A nanobody against a Pseudomonas restriction endonuclease

The surface this nanobody covers is a helical stretch near the C-terminus of a Pseudomonas restriction endonuclease, together with an adjoining loop from near the N-terminus. It is largely polar and charged, with some exposed hydrophobic surface. All structures and outcomes described here are computed predictions, and none has been tested experimentally.

Target sequence: MPSSVARARAYAFYRQEGRCYYCDYPMYVTSPRKYAQLYGCSRQQALQMQCTAEHLVAKCEGGSNRPSNIAAACKVCNVRRHQGKVALPPQAYRELVQSKVMEGRWHPFRLAGSVVQP

Starting nanobody: QVQLVESGGGLVQAGDSLRLSCAASGRTFSDYPMGWFRQALGKEREFVAVIFPVTLIPYYTDSVKGRFTISRDNAKNTVYLQMNSLKPEDTAVYYCARRRWGFRRGAFSTAYVDYWGQGTQVTVSS

Modelled complex:
Amino acid sequence: MPSSVARARAYAFYRQEGRCYYCDYPMYVTSPRKYAQLYGCSRQQALQMQCTAEHLVAKCEGGSNRPSNIAAACKVCNVRRHQGKVALPPQAYRELVQSKVMEGRWHPFRLAGSVVQP
Amino acid sequence: QVQLVESGGGLVQAGDSLRLSCAASGRTFSDYPMGWFRQALGKEREFVAVIFPVTLIPYYTDSVKGRFTISRDNAKNTVYLQMNSLKPEDTAVYYCARRRWGFRRGAFSTAYVDYWGQGTQVTVSS
Repeated sequence: MPSSVARARAYAFYRQEGRCYYCDYPMYVTSPRKYAQLYGCSRQQALQMQCTAEHLVAKCEGGSNRPSNIAAACKVCNVRRHQGKVALPPQAYRELVQSKVMEGRWHPFRLAGSVVQP
Repeated sequence: QVQLVESGGGLVQAGDSLRLSCAASGRTFSDYPMGWFRQALGKEREFVAVIFPVTLIPYYTDSVKGRFTISRDNAKNTVYLQMNSLKPEDTAVYYCARRRWGFRRGAFSTAYVDYWGQGTQVTVSS
């Protein structure tokens, strides 16, 4: 049976229409190769967009594996939130990420998603 | 379900100030980015400003930076646009907008707007 975390992530991925909770880029679950073809990026770039389980309250801070505490986030956003000094609360982090995406200063590459946008 | 009502527009002289207000009728106002767009006669609707609900970080189009200030009052479900040092080229209908999350290159795109207000006319004479 898949773990409770894996089920919660799958549910979040579905509810979020396959897009990252933080940066709103499309993610992949299983195939970076298909992702790269679909969005016109390199495989190395696609690897950054793997869907991960994001604990909104971190496990080390007592966060649960329940669906209410799990969002689907891309590998880049998940890793960066937890690398630094103090992890921002999820909503504030989401706002920070999206402000940097607006300025083109979050991802080191562009997806063909700007072509998918209006 | 959600209604956005702008007010505060009018006719002013170049160099004057105006403050626009946008009242929202929904309980979820404080969960969403709110913004302003404008549309001059014969032109496409263009992005002016957006403000995030928690951090209150604003973002502005280049032509209004330093002159316009966006703010919000989540308790009153209201977003404001303080427009200082107005120029004739600021003449437009100003629309309040509630945005979905997703501000990549789409921050300048109407594709992320859930709800529009009716608009309020701002006219700046020279």

Numbering is sequential along each chain, not by an antibody scheme. At the start, CDR2 residues Phe52, Pro53, Val54 and Thr55 gather around target Glu95, while binder Tyr59 rests on target Met102. From CDR3, Trp101 lies along the helix, Phe103 and Ala107 also meet Met102, and Arg104 forms a salt bridge with target Asp24. Every substitution is in the nanobody, and each mutant is built on and compared with the working design, the best so far.

1. Phe52 to Lys with Phe103 to Gln is predicted to diminish binding. The Phe52 ring lies on target Glu95 and Ser99, and the Phe103 ring on Gln98 and Met102. Trading both for flexible polar chains plausibly costs packing, but the mutant cannot be placed reliably and the two effects cannot be separated.

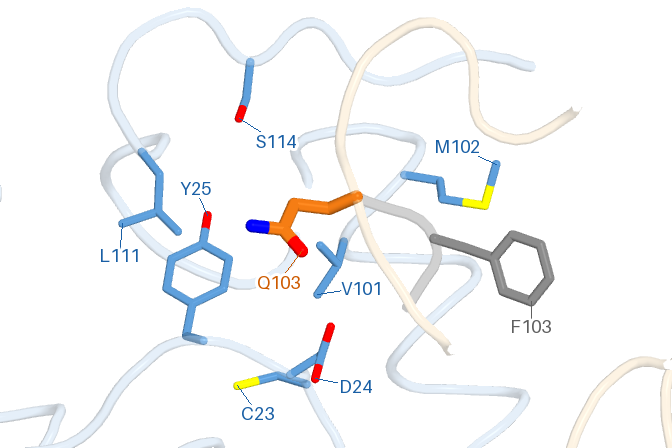
Phe103 to Gln, with the old side chain gray, the new one orange, and target residues including Asp24, Val101 and Met102 blue. Throughout, dashed lines are the polar contacts of just the one model drawn; the discussion ignores those that don't recur across predictions.

2. Ile57 to Pro comes out behind in the prediction. Ile57 has no consistent contact with the target here, yet the mutant finds no dependable pose. Proline removes a backbone amide hydrogen and restricts the chain, so it may distort CDR2.

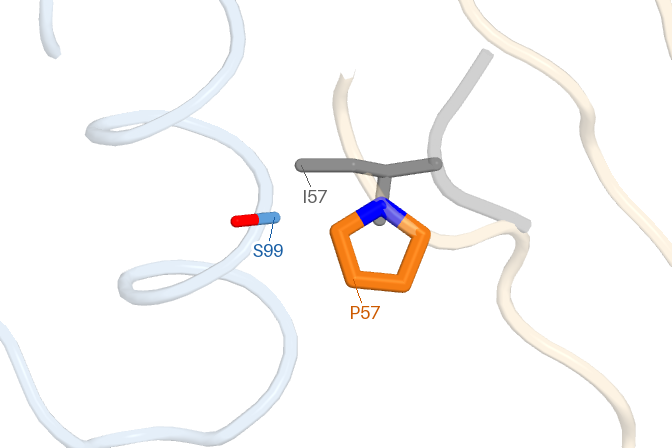
Ile57 to Pro near target Ser99, with the mutant overlaid on the earlier pose.

3. Phe103 to Asn is predicted to be neutral. Asparagine keeps the contact with target Gln98 and gives up Met102, but reaches Asp24 and Val101 and hydrogen bonds to the Cys23 backbone. The new contacts seem to offset the lost ring, so this position need not be aromatic. The starting nanobody remains the working design.

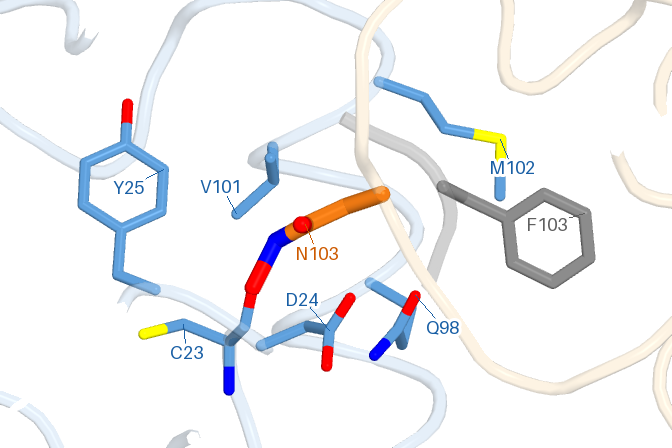
Phe103 to Asn among target Cys23, Asp24, Gln98, Val101 and Met102.

4. With Phe52 to Asp and Leu56 to Gly, predicted binding is weaker. Phe52 sits against target Glu95 and Ser99, whereas Leu56 only grazes Glu95, and the mutant's placement is uncertain. A carboxylate beside Glu95 should be repelled, and glycine may loosen the loop; either could be responsible.

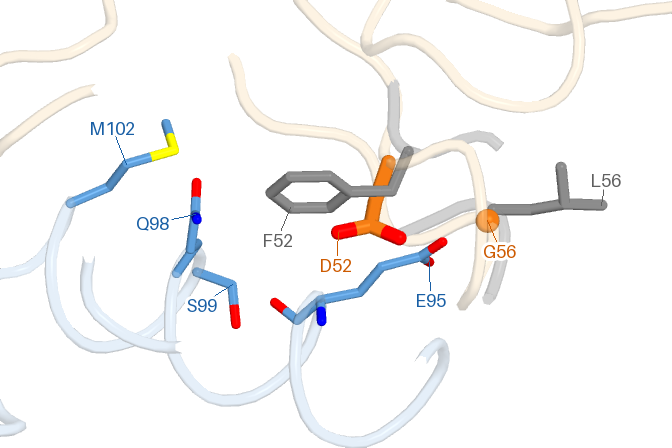
Phe52 to Asp and Leu56 to Gly, overlaid on the earlier pose beside target Glu95, Gln98, Ser99 and Met102.

5. Phe103 to Leu with Tyr112 to Arg is predicted to boost binding. Leu103 retains target Gln98 and Met102, adds Val101 and Val116, and hydrogen bonds through its backbone to Asp24. Tyr112 only brushes Asp24, and Arg112 has no regular partner. Elsewhere, binder Arg104 gains a salt bridge to target Glu17, and binder Tyr59 a hydrogen bond to the target's Ser99 backbone. Leucine's fit among hydrophobic side chains is a plausible explanation, though neither substitution is tested alone. Both enter the working design.

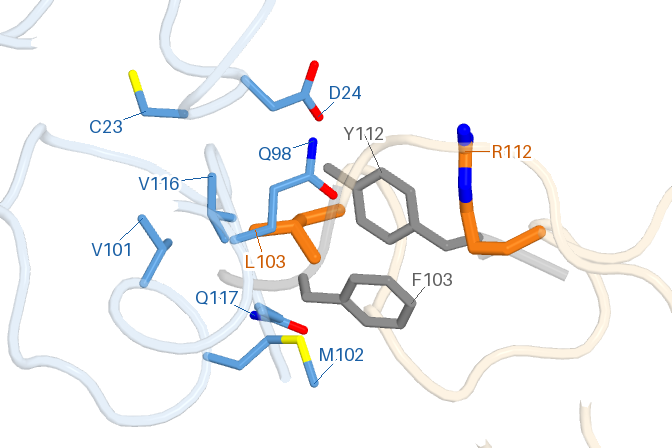
Phe103 to Leu and Tyr112 to Arg, with target Asp24, Gln98, Val101, Met102 and Val116.

6. Asp31 to Glu with Ile57 to Thr leaves predicted binding about the same. Either acid at this CDR1 position merely skims target Gln91. Ile57 by now leans on target Ser99, a contact threonine loses, but binder Tyr59 gains a hydrogen bond to that serine, perhaps in compensation. Neither substitution is kept.

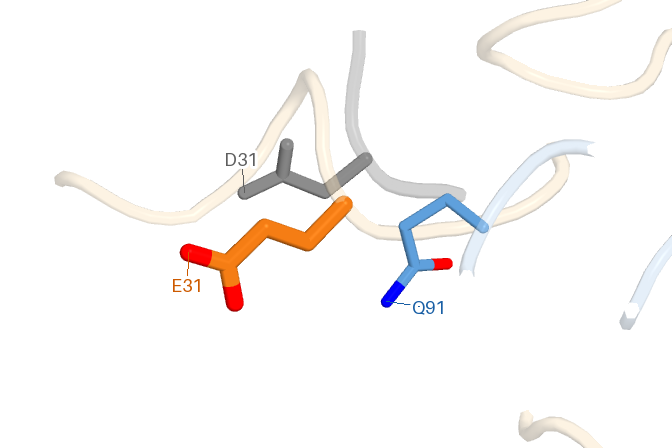
Asp31 to Glu beside target Gln91.

7. Leu103 to Tyr with Ala107 to Gly comes out level in the prediction. Tyr103 makes only glancing contacts where leucine is well packed. Gly107 gives up alanine's packing on target Pro118, its backbone hydrogen bond with Gln117, and most of its contact with Met102. A new salt bridge from binder Arg112 to target Asp24 and added packing on target Gln98 may balance these losses. The working design is unchanged.

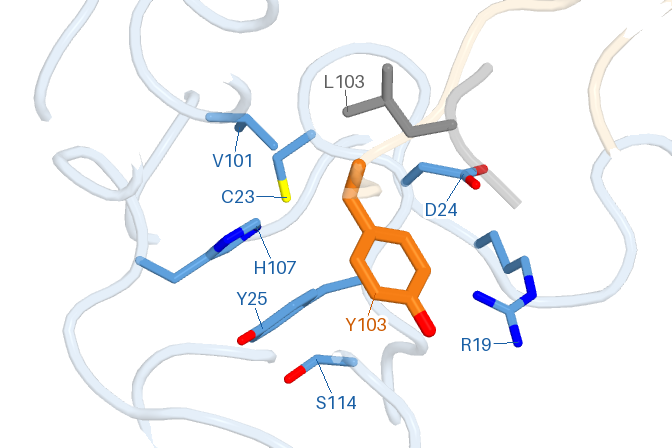
Leu103 to Tyr, with target Arg19, Cys23, Asp24, Tyr25 and Val101.

8. Thr55 to Val is predicted to be deleterious. Valine has nearly the same shape, still rests on target Ala92 and Glu95, and keeps the backbone hydrogen bond to Glu95. What it lacks is the hydroxyl that also bonds to that glutamate. Binder Phe52 slips off target Ser99 as well, but the missing hydrogen bond is the simplest explanation.

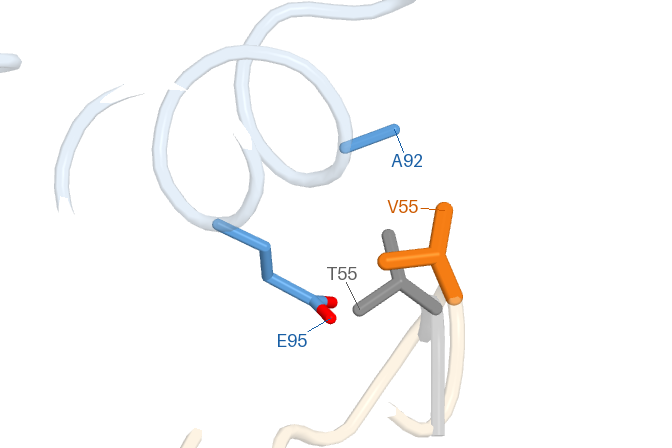
Thr55 to Val against target Ala92 and Glu95.

9. Leu103 to Phe with Gly106 to Trp weakens predicted binding. Leu103 is nestled against target Val101, Met102 and Val116, and Gly106 just reaches Gln117; the mutant has no trustworthy pose to compare. Restoring phenylalanine may undo the earlier gain, or tryptophan may be too bulky for this part of CDR3.

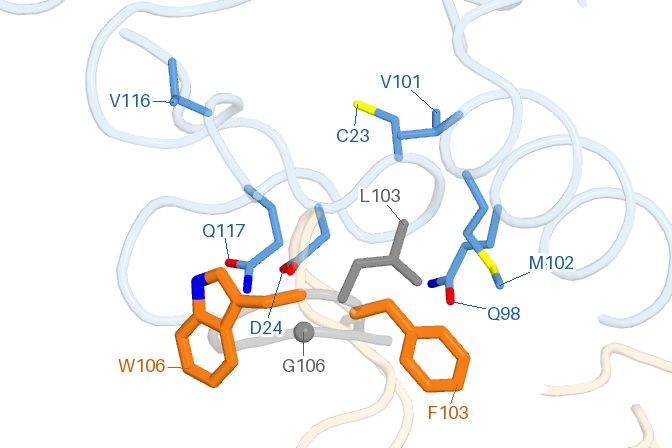
Leu103 to Phe and Gly106 to Trp, with target Asp24, Val101, Met102, Val116 and Gln117.

10. Gly102 to Val with Ala107 to Ile makes little difference to predicted binding. The pose shifts, and the backbone hydrogen bond from binder Gly102 to target Gln98 gives way to light contacts with target Gln16, Arg19, Asp24 and Arg94. Ile107 holds none of alanine's contacts. In possible compensation, binder Val50 settles on target Met102, and binder Phe52 and Trp101 on Gln98. The pair is not carried forward.

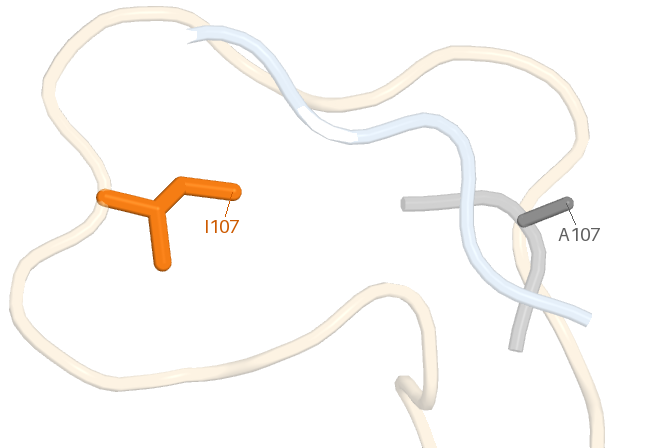
Ala107 to Ile, with the old binder overlaid on the new pose and no target residue near enough to draw.

11. Phe108 to Gly comes out ahead in the prediction. The ring lies on target Met102 and Pro118, and glycine replaces neither contact, so local packing does not explain the gain. Binder Ile57 now reaches target Leu96, and binder Tyr59 trades hydrogen bonds with target Ser99 and Glu103 for one to the Met102 backbone. Less bulk or more flexibility may let the nanobody seat differently. Gly108 joins the working design.

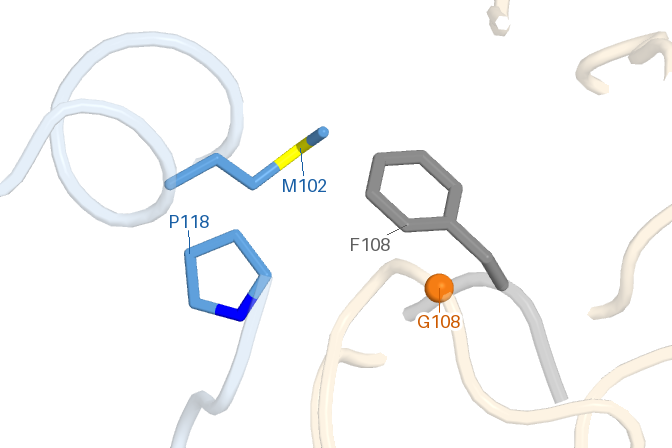
Phe108 to Gly beside target Met102 and Pro118.

12. For Phe52 to Tyr, predicted binding is weaker. Phenylalanine now spans target Glu95, Gln98, Ser99 and Met102, while tyrosine keeps only Glu95 and Met102. Binder Tyr59 also loses its bond to the Met102 backbone. There seems to be little room for the added hydroxyl where this ring meets the helix.

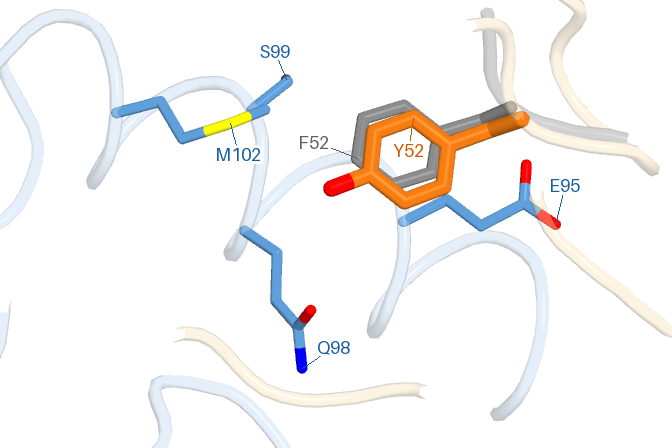
Phe52 to Tyr against target Glu95, Gln98, Ser99 and Met102.

13. Phe52 to His with Ile57 to Ser is predicted to diminish binding sharply. In the working design Phe52 covers the middle of the helix and Ile57 touches target Leu96 and Ser99; the mutant has no convincing placement. Making both smaller and more polar probably strips hydrophobic packing from CDR2, though the share due to each is unknown.

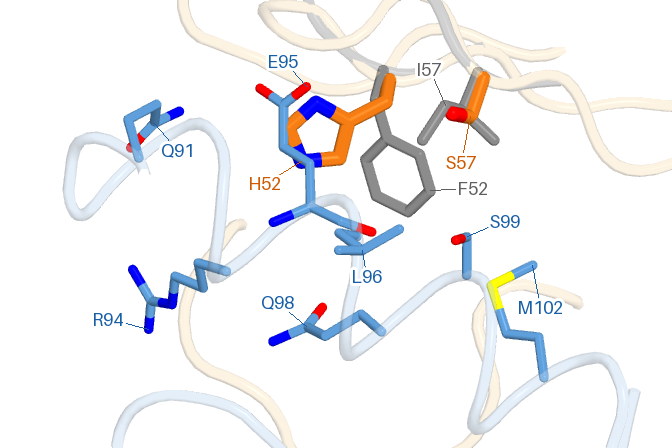
Phe52 to His and Ile57 to Ser, overlaid on the earlier pose, with target Glu95, Leu96, Gln98, Ser99 and Met102.

14. Tyr59 to Asn with Gly102 to Pro is predicted to be beneficial. Where tyrosine reaches target Met102 and Glu103, the shorter asparagine hydrogen bonds to both the side chain and backbone of Ser99 while still touching Met102. Binder Pro102, like the glycine, hardly meets the target, but may stiffen CDR3. Binder Arg104 regains its salt bridge to target Asp24 as binder Leu103 loses its backbone bond there. Either substitution could supply the gain, and both pass into the working design.

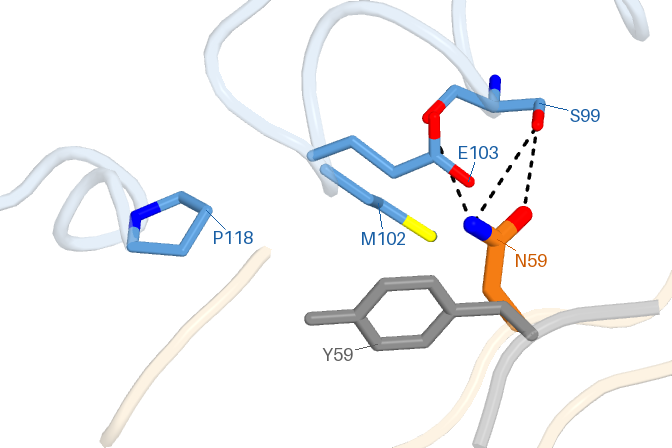
Tyr59 to Asn, with target Ser99, Met102, Glu103 and Pro118.

15. Val54 to Tyr with Thr55 to Leu comes out far behind in the prediction. Both new residues still contact target Ala92 and Glu95 and keep their backbone bonds to Glu95. However, position 54 loses target Gln91, the threonine hydroxyl is gone, and binder Asn59 no longer bonds to target Ser99. The hydroxyl loss echoes mutant 8, and the added bulk may also displace CDR2.

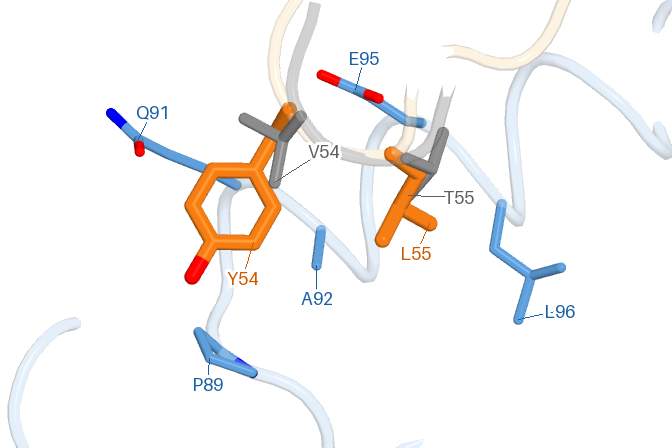
Val54 to Tyr and Thr55 to Leu, with target Gln91, Ala92, Glu95 and Leu96.

The best design is mutant 14, which carries Tyr59 to Asn, Gly102 to Pro, Phe103 to Leu, Phe108 to Gly and Tyr112 to Arg. Its predicted binding is much stronger than that of the starting nanobody, and its interface is modelled with moderate confidence.

Final nanobody: QVQLVESGGGLVQAGDSLRLSCAASGRTFSDYPMGWFRQALGKEREFVAVIFPVTLIPNYTDSVKGRFTISRDNAKNTVYLQMNSLKPEDTAVYYCARRRWPLRRGAGSTARVDYWGQGTQVTVSS

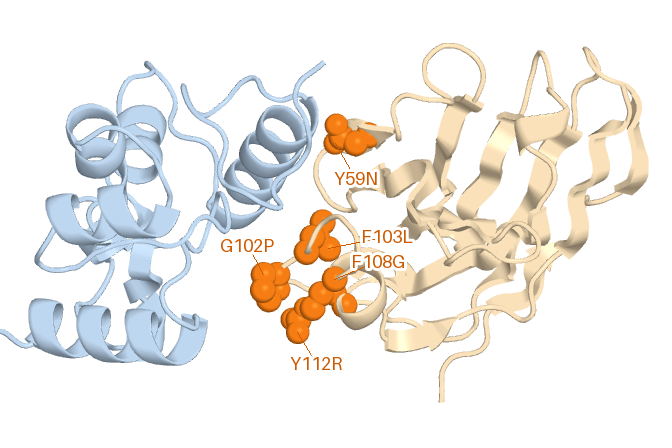
The final complex, with the target pale blue, the nanobody pale orange, and side chains that differ from the start as orange spheres.

The predictions favor a binder whose CDR2 fits closely on the target helix around Glu95 and Ser99. That means phenylalanine at binder position 52, compact Val54, a threonine hydroxyl at 55 for Glu95, and probably a short amide at 59 for Ser99, with binder Val50 and Ile57 on target Met102 and Leu96. In CDR3, Trp101 lies on the helix and Arg104 pairs with target Glu17 and Asp24, although neither binder residue is varied. Glycine is preferred to phenylalanine at 108, while Pro102 and Leu103 are favored only as members of pairs, and position 103 tolerates varied chemistry. The changes to avoid are polar or charged replacements at 52, loss of the hydroxyl at 55, added bulk across 54 and 55, and proline at 57.